Student: A lone tyrosine sits in a loop at the edge of a site rich in leucine and valine. It belongs to our target, an IrrE N-terminal-like domain-containing protein from a Caulobacteraceae bacterium.

The target sequence is: MAEDHDITIAGQRWLLRFTRLKGRADGWTCYDERPPKMLVDDRLKNGQRLETVLHELAHAVLGSTISEETVTELARVQRRVLWQILRYREVPRGE

The starting 64-residue minibinder is: MKVEVEEDKNGYLEVRLYREDKKDKNGEPLLVAKFKVRKEPGLTKEKVKQLMELQIKLMEEDEQ

Here is the predicted structure of the unmutated complex.
Amino acid sequence: MAEDHDITIAGQRWLLRFTRLKGRADGWTCYDERPPKMLVDDRLKNGQRLETVLHELAHAVLGSTISEETVTELARVQRRVLWQILRYREVPRGE
Amino acid sequence: MKVEVEEDKNGYLEVRLYREDKKDKNGEPLLVAKFKVRKEPGLTKEKVKQLMELQIKLMEEDEQ
Repeated sequence: MAEDHDITIAGQRWLLRFTRLKGRADGWTCYDERPPKMLVDDRLKNGQRLETVLHELAHAVLGSTISEETVTELARVQRRVLWQILRYREVPRGE
Repeated sequence: MKVEVEEDKNGYLEVRLYREDKKDKNGEPLLVAKFKVRKEPGLTKEKVKQLMELQIKLMEEDEQ
């Protein structure tokens, strides 16, 4: 029962999917699938869910050669801006 | 929200995020955040701007 979103990145269709991840990772970016995918564990909630989405988006946009440290820093900063400062929140699904 | 990214002279990319719906005392868009990331091969100000804009767009669409 996955939650799927289509996202266009540089003219390419990507799939953002919230689903149970078996390998204990919070998120995963799959460049080589068609369409390429960003996976986020569906047990994540609130700010951690947002941060994980931001993290995987950074991988998708910046590419596989960018360091994990940079991706992590960008995700943490953007979570602080969106979640803590601007107070962005998701609209509940299934209502 | 508006995103500006500039390269500084110390080898960093400086990111500035502004609210467009508010102004500071000088009539400029209100600065919400400023931070830096160290440059590395393949990391460009254009990609960082694209990323920040995409992240904001997705959150704004979901909120509405």

How should I read the trials?

Tutor: Structures and outcomes alike are computed predictions, and real binding may differ. Each trial changes the binder and is compared with the best design so far.

Student: The first changes two helix residues: methionine 52 to valine and glutamate 60 to arginine. Met52 rests on target Leu74, and Glu60 hydrogen-bonds to that tyrosine, Tyr88. Is predicted binding preserved, improved or reduced?

Tutor: Preserved, so the starting design stays. Val52 meets target Gln78 instead, and Arg60 only grazes Tyr88. Neither original contact seems essential.

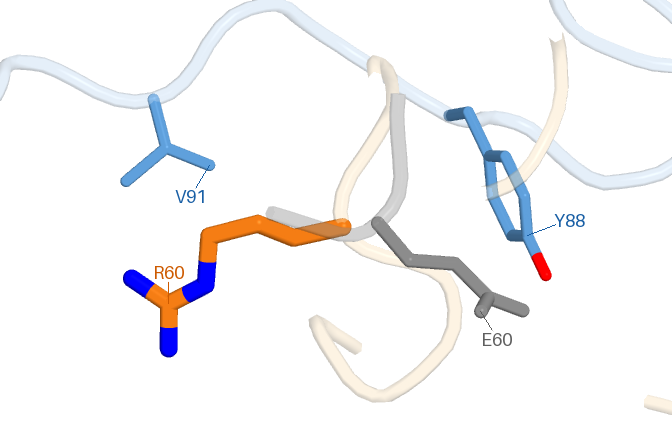
Glutamate 60 to arginine near target Tyr88 and Val91, with the old side chain gray, the new one orange and target residues blue. These views use one predicted model apiece and draw its polar contacts as dashes; only those that persist from model to model count as bonds in the text.

Student: Next come phenylalanine 35 to tyrosine, on a strand, and methionine 52 to glutamine. Both old residues touch target Leu74, and Phe35 also touches Val77. Is this predicted to strengthen or weaken binding?

Tutor: To strengthen it, and both changes carry forward. Tyr35 lies against target Val77, Gln78 and Val81 and hydrogen-bonds to Gln78, while Gln52 makes little contact. A ring with a polar tip plausibly suits this mixed surface, though the two changes share the credit.

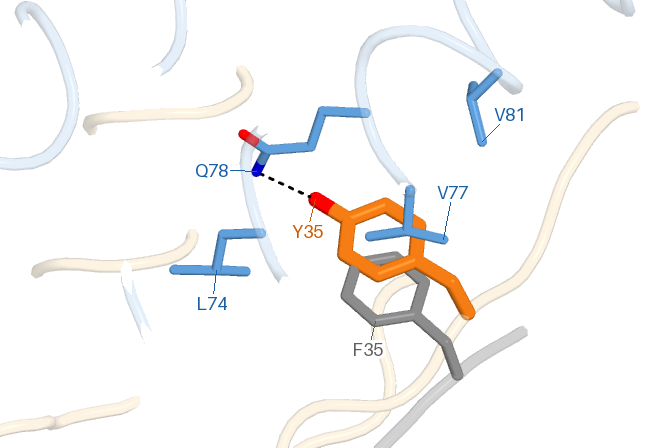
Phenylalanine 35 to tyrosine, with target Leu74, Val77, Gln78 and Val81.

Student: Take two loop changes, glutamate 40 to leucine and glutamate 63 to leucine. Glu40 touches target Ile66 and hydrogen-bonds to Ser67 and Thr70; Glu63 touches Tyr88. Hypothetically, would the binder be worse or better?

Tutor: Far worse, by prediction. Leu40 merely touches target Thr70, and Leu63 meets His5. I suspect the lost hydrogen bonds, but this pair cannot isolate them.

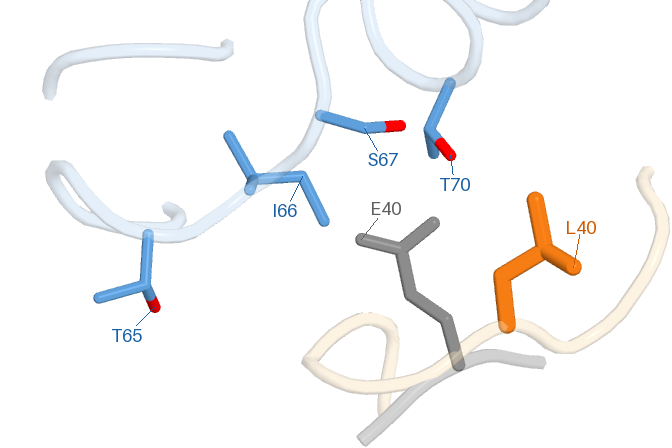
Glutamate 40 to leucine, with target Ile66, Ser67 and Thr70.

Student: Would tyrosine 35 to proline, with leucine 58 to phenylalanine, help or hurt? Tyr35 covers the target's Val77, Gln78 and Val81, and the helix residue Leu58 touches its Ile7.

Tutor: They are expected to hurt badly, and no reliable bound arrangement emerges. Proline may disrupt the strand, or phenylalanine may crowd the interface.

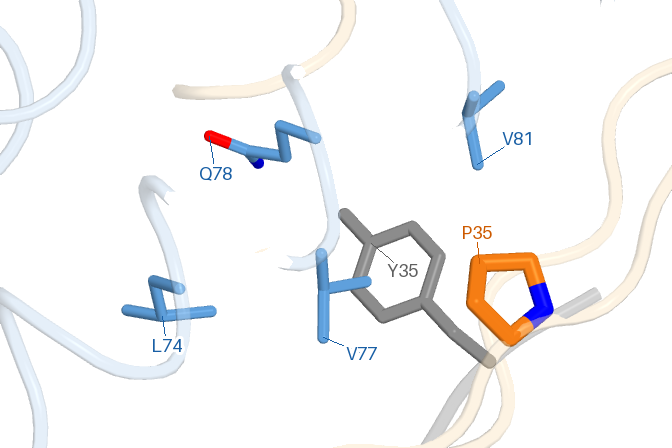
Tyrosine 35 to proline, with target Val77, Gln78 and Val81.

Student: The binder's terminal residue has no consistent target contact. Does glutamine 64 to isoleucine cost affinity?

Tutor: No, it gains predicted affinity and becomes the best design so far. Ile64 nestles against target Val53, and its backbone hydrogen-bonds to Arg89. Binder Glu63 also gains a hydrogen bond to target His5. A nonpolar side chain probably anchors the loose tail.

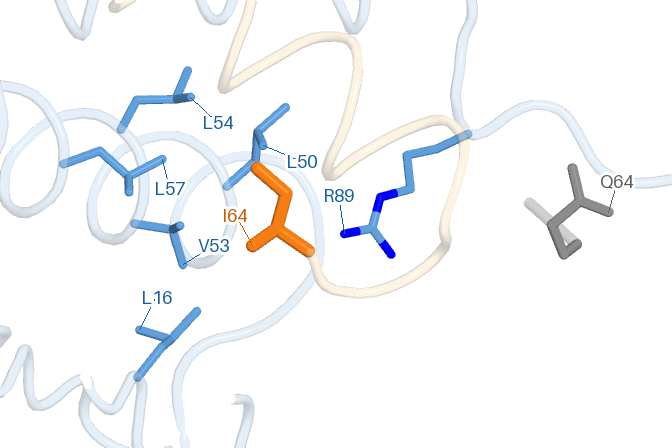
Glutamine 64 to isoleucine near target Val53 and Arg89, with the old binder laid onto the new pose.

Student: Is leucine 43 to glutamine likely to hurt? That loop leucine leans on target Leu62 and Ile66.

Tutor: Yes, the predicted loss is large. Gln43 only brushes target Ile66 and Thr70. An amide probably suits this greasy patch poorly, and a new salt bridge from binder Arg38 to target Glu73 does not compensate.

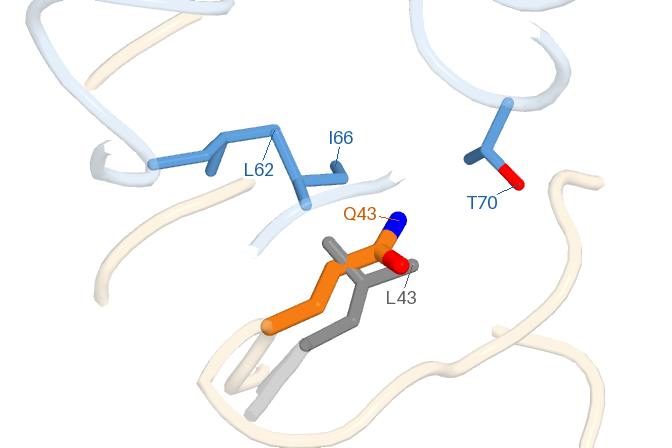
Leucine 43 to glutamine, with target Leu62, Ile66 and Thr70.

Student: Consider glutamine 50 to tyrosine, in the helix, and glutamate 63 to isoleucine. Gln50 grazes target Val61, and Glu63 hydrogen-bonds to His5. Is modelled binding preserved, improved or reduced?

Tutor: Preserved, so neither is adopted. Tyr50 touches target Val61 and hydrogen-bonds to the Ala10 backbone, while Ile63 rests on His5. Gains and losses may cancel.

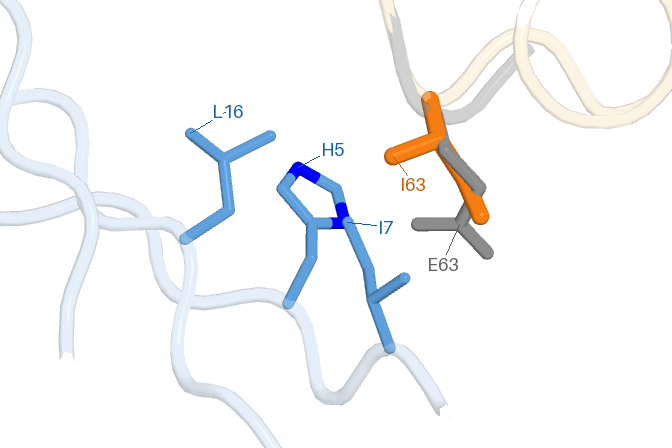
Glutamate 63 to isoleucine, with target His5, Ile7 and Leu16.

Student: Is glutamate 60 to alanine predicted to strengthen or weaken binding? Glu60 both leans on target Tyr88 and hydrogen-bonds to it.

Tutor: Neither; predicted binding stays about the same, and the change is not kept. Ala60 has no lasting target contact, so the bond to that conspicuous tyrosine appears dispensable.

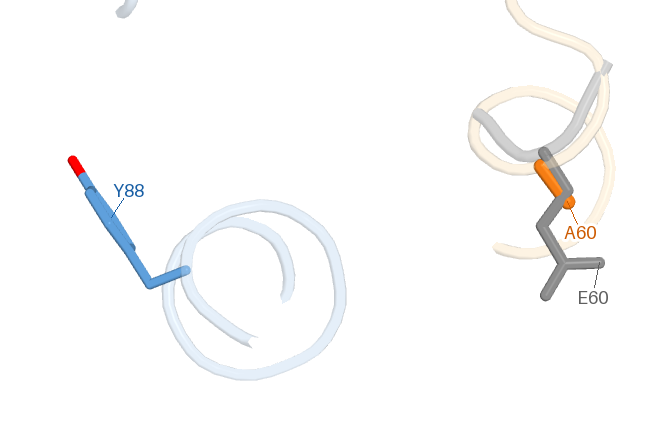
Glutamate 60 to alanine, beside target Tyr88.

Student: Would glutamate 40 to leucine alone make the binder worse or better? Glu40 still touches target Ile66 and bonds to Ser67, including its backbone, and Thr70.

Tutor: Far worse in the prediction, which finds no dependable placement for the binder. This change is damaging by itself. The carboxylate probably fixes the binder's loop against the target through hydrogen bonds that a leucine side chain cannot make.

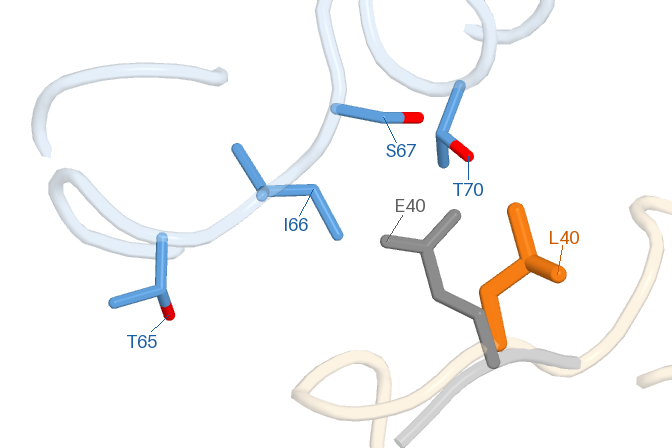
Glutamate 40 to leucine, with target Thr65, Ile66, Ser67 and Thr70.

Student: Would alanine 33 to isoleucine help or hurt? This strand alanine scarcely reaches target Val81, Ile85 and Leu86.

Tutor: It is predicted to hurt, even though Ile33 settles against target Val81 and Ile85. Binder Val32 loses target Leu86, and contacts with Arg89 disappear, but those losses also accompany the harmless alanine at 60. The contacts do not explain this result.

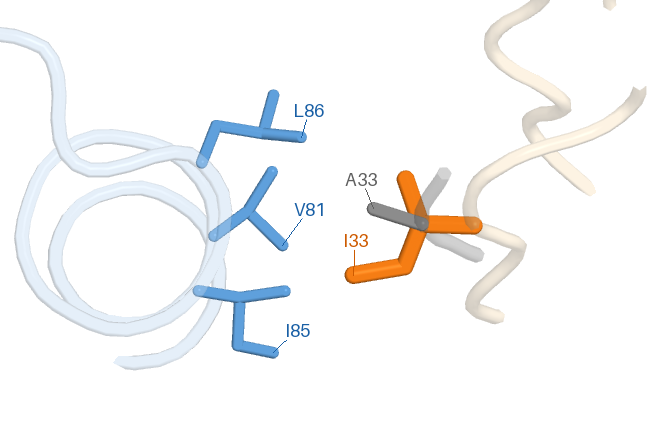
Alanine 33 to isoleucine, with target Val81, Ile85 and Leu86.

Student: Tyr35 lies on target Val77 and Val81 and hydrogen-bonds to Gln78. Does tyrosine 35 to arginine lose affinity?

Tutor: Yes, a great deal of predicted affinity. Arg35 keeps target Val77 and forms a salt bridge with Glu73, but leaves Gln78 and Val81, and the binder shifts position. A charge pair apparently cannot replace the ring's broad contact.

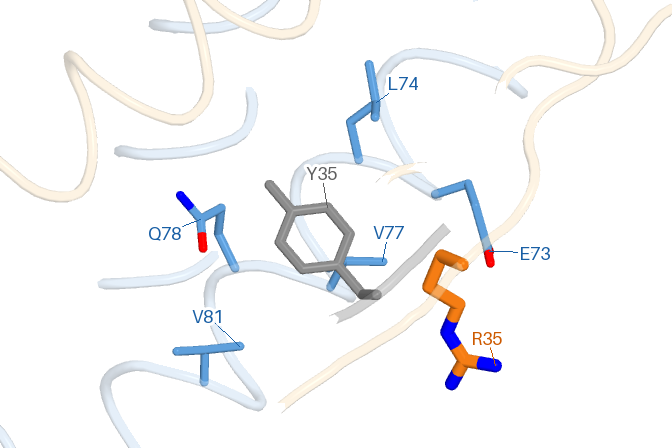
Tyrosine 35 to arginine, with target Glu73, Val77, Gln78 and Val81.

Student: In the helix, Met59 touches target Leu50, Tyr88 and Arg89. Is methionine 59 to valine likely to hurt?

Tutor: No, the predicted interaction stays about the same, and methionine remains. Val59 finds target Leu82, Leu86 and Arg87 instead, suggesting that this area offers alternative resting places for a nonpolar side chain.

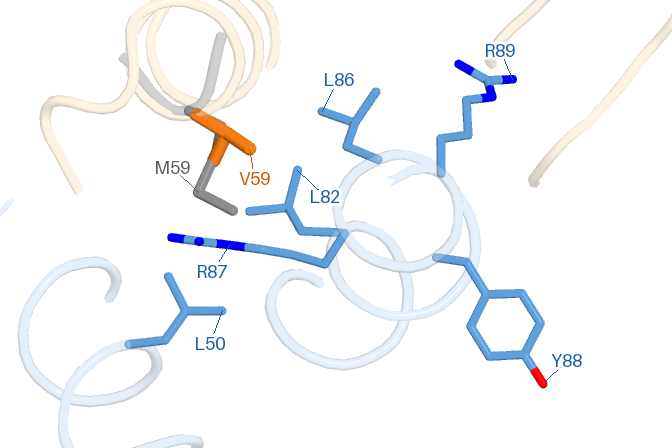
Methionine 59 to valine, with target Leu50, Leu82, Leu86, Arg87, Tyr88 and Arg89.

Student: Now take leucine 43 to methionine and leucine 54 to methionine. Leu43 touches target Leu62 and Ile66; the binder's helical Leu54 touches target Ile7 and Ile9. Is predicted binding preserved, improved or reduced?

Tutor: Greatly reduced. Met43 trades target Leu62 for Thr70, and Met54 trades Ile7 for Leu57. Both remain hydrophobic, so shape may matter, but either could be responsible.

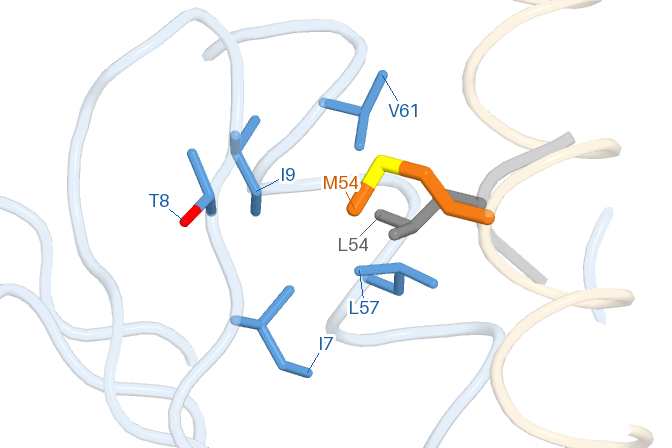
Leucine 54 to methionine, with target Ile7, Ile9 and Leu57.

Student: Suppose leucine 43 to methionine comes with glutamate 60 to tyrosine. The old residues touch the target's Leu62 and Ile66, and its Tyr88, respectively. Is binding predicted to strengthen or weaken?

Tutor: To weaken sharply. Met43 touches target Leu62 and Thr70 but loses Ile66, while Tyr60 leans on Tyr88 without the hydrogen bond. Position 60 tolerates other changes, so Met43 is the likelier cause, though it is never tested alone.

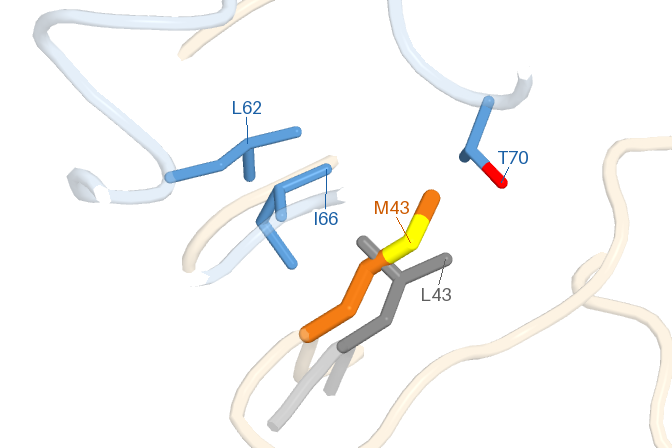
Leucine 43 to methionine, with target Leu62, Ile66 and Thr70.

Student: Would leucine 51 to isoleucine, with glutamine 52 to leucine, make the binder worse or better? In the helix, Leu51 sits among target Leu57, Ala58, Val61 and Leu62, while Gln52 skims Gln78 and Leu82.

Tutor: Worse, as modelled. Ile51 misses target Leu57, and Leu52 presses on Gln78, which loses its hydrogen bond to binder Gln55. Either the altered branching or the displaced polar contact could explain it.

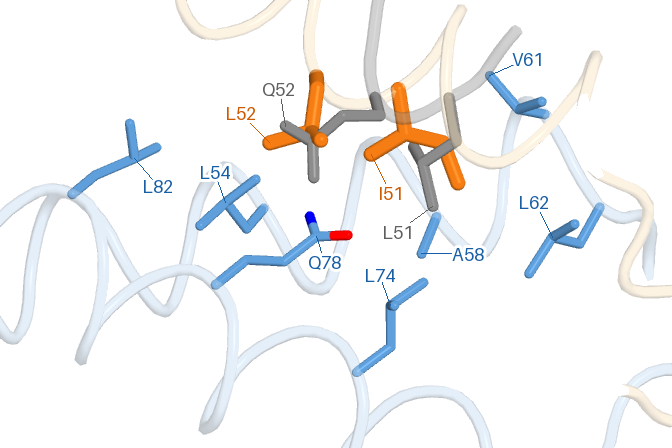
Leucine 51 to isoleucine and glutamine 52 to leucine, with target Ala58, Val61, Leu62 and Gln78.

Student: Would leucine 51 to methionine, with aspartate 62 to glutamate, help or hurt? Leu51 occupies that same hydrophobic cluster, and Asp62, in the tail, grazes target His5.

Tutor: They hurt predicted binding. Met51 exchanges target Leu57 for Leu74, and Glu62 hydrogen-bonds to His5. Both replacements at 51 lose Leu57, hinting that leucine fits best, although each comes with another change.

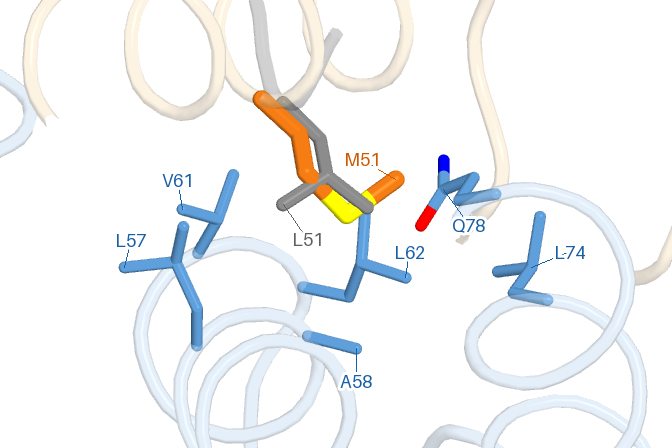
Leucine 51 to methionine, with target Leu57, Ala58, Val61, Leu62 and Leu74.

Student: Met59 touches target Leu50, Tyr88 and Arg89, and Glu63 bonds to His5. Is affinity lost with methionine 59 to valine plus glutamate 63 to leucine?

Tutor: No, predicted affinity is preserved, and the best design so far stays. Val59 touches target Leu82, and Leu63 touches His5. Both positions seem accommodating, which further implicates Leu40 in the earlier pairing with Leu63.

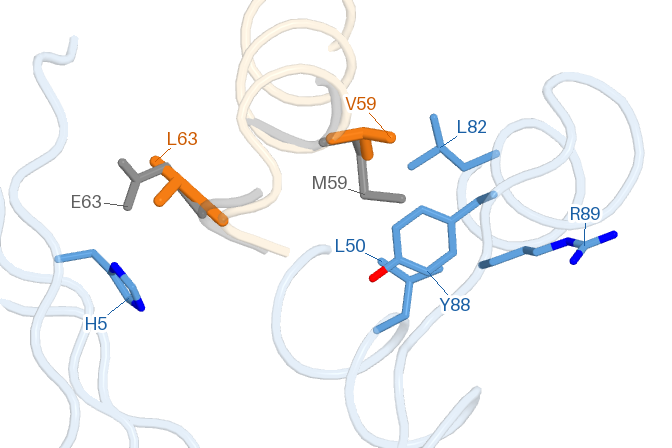
Methionine 59 to valine and glutamate 63 to leucine, with target His5, Leu50, Leu82 and Tyr88.

Student: Are glutamine 50 to glutamate and isoleucine 64 to glutamine likely to hurt? Gln50 skims target Val61; Ile64 touches Val53 and bonds through its backbone to Arg89.

Tutor: Yes, predicted binding weakens. Glu50 touches target Val61 and hydrogen-bonds to the Ala10 backbone, but Gln64 only brushes Arg93. Losing the tail's anchor is the likely reason, since the opposite change helps on its own.

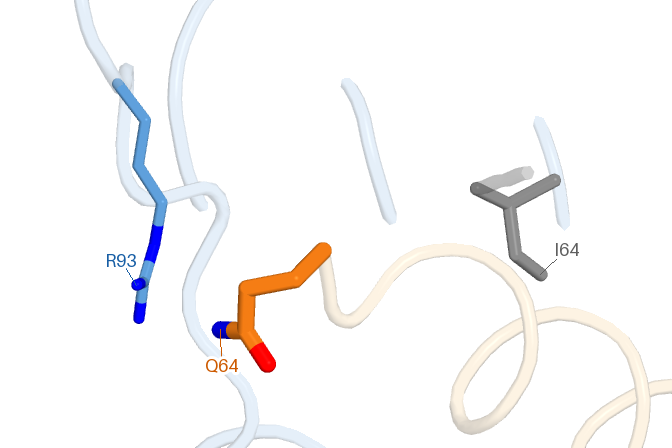
Isoleucine 64 to glutamine near target Arg93, with the old binder laid onto the new pose.

Student: Which design is best overall?

Tutor: The one combining phenylalanine 35 to tyrosine, methionine 52 to glutamine and glutamine 64 to isoleucine. It is predicted to bind far better than the start, with a confidently modelled interface.

Its sequence is: MKVEVEEDKNGYLEVRLYREDKKDKNGEPLLVAKYKVRKEPGLTKEKVKQLQELQIKLMEEDEI

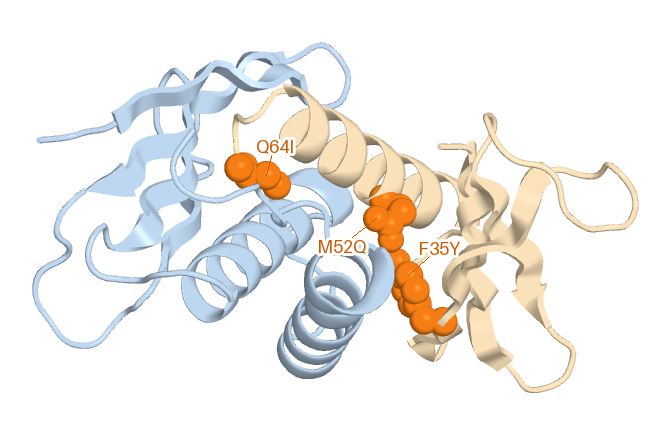
The final complex, with the target pale blue, the binder pale orange and side chains that differ from the start as orange spheres.

Student: What does this target want from a binder?

Tutor: The predictions favor glutamate at 40 to hydrogen-bond with target Ser67 and Thr70, leucine at 43 against Leu62 and Ile66, and tyrosine at 35 across Val77, Gln78 and Val81. They also favor isoleucine at 64, against target Val53.

Along the binder's helix, Leu51, Leu54 and Leu58 cover hydrophobic target residues, and Gln55 bonds to target Gln78, though none is tested alone. Positions 59, 60 and 63 look more forgiving.

The predictions argue against leucine at 40, glutamine or probably methionine at 43, arginine or probably proline at 35, and enlarging Ala33 to isoleucine. They favor fitting each patch's shape and polarity over simply adding hydrophobic bulk or salt bridges.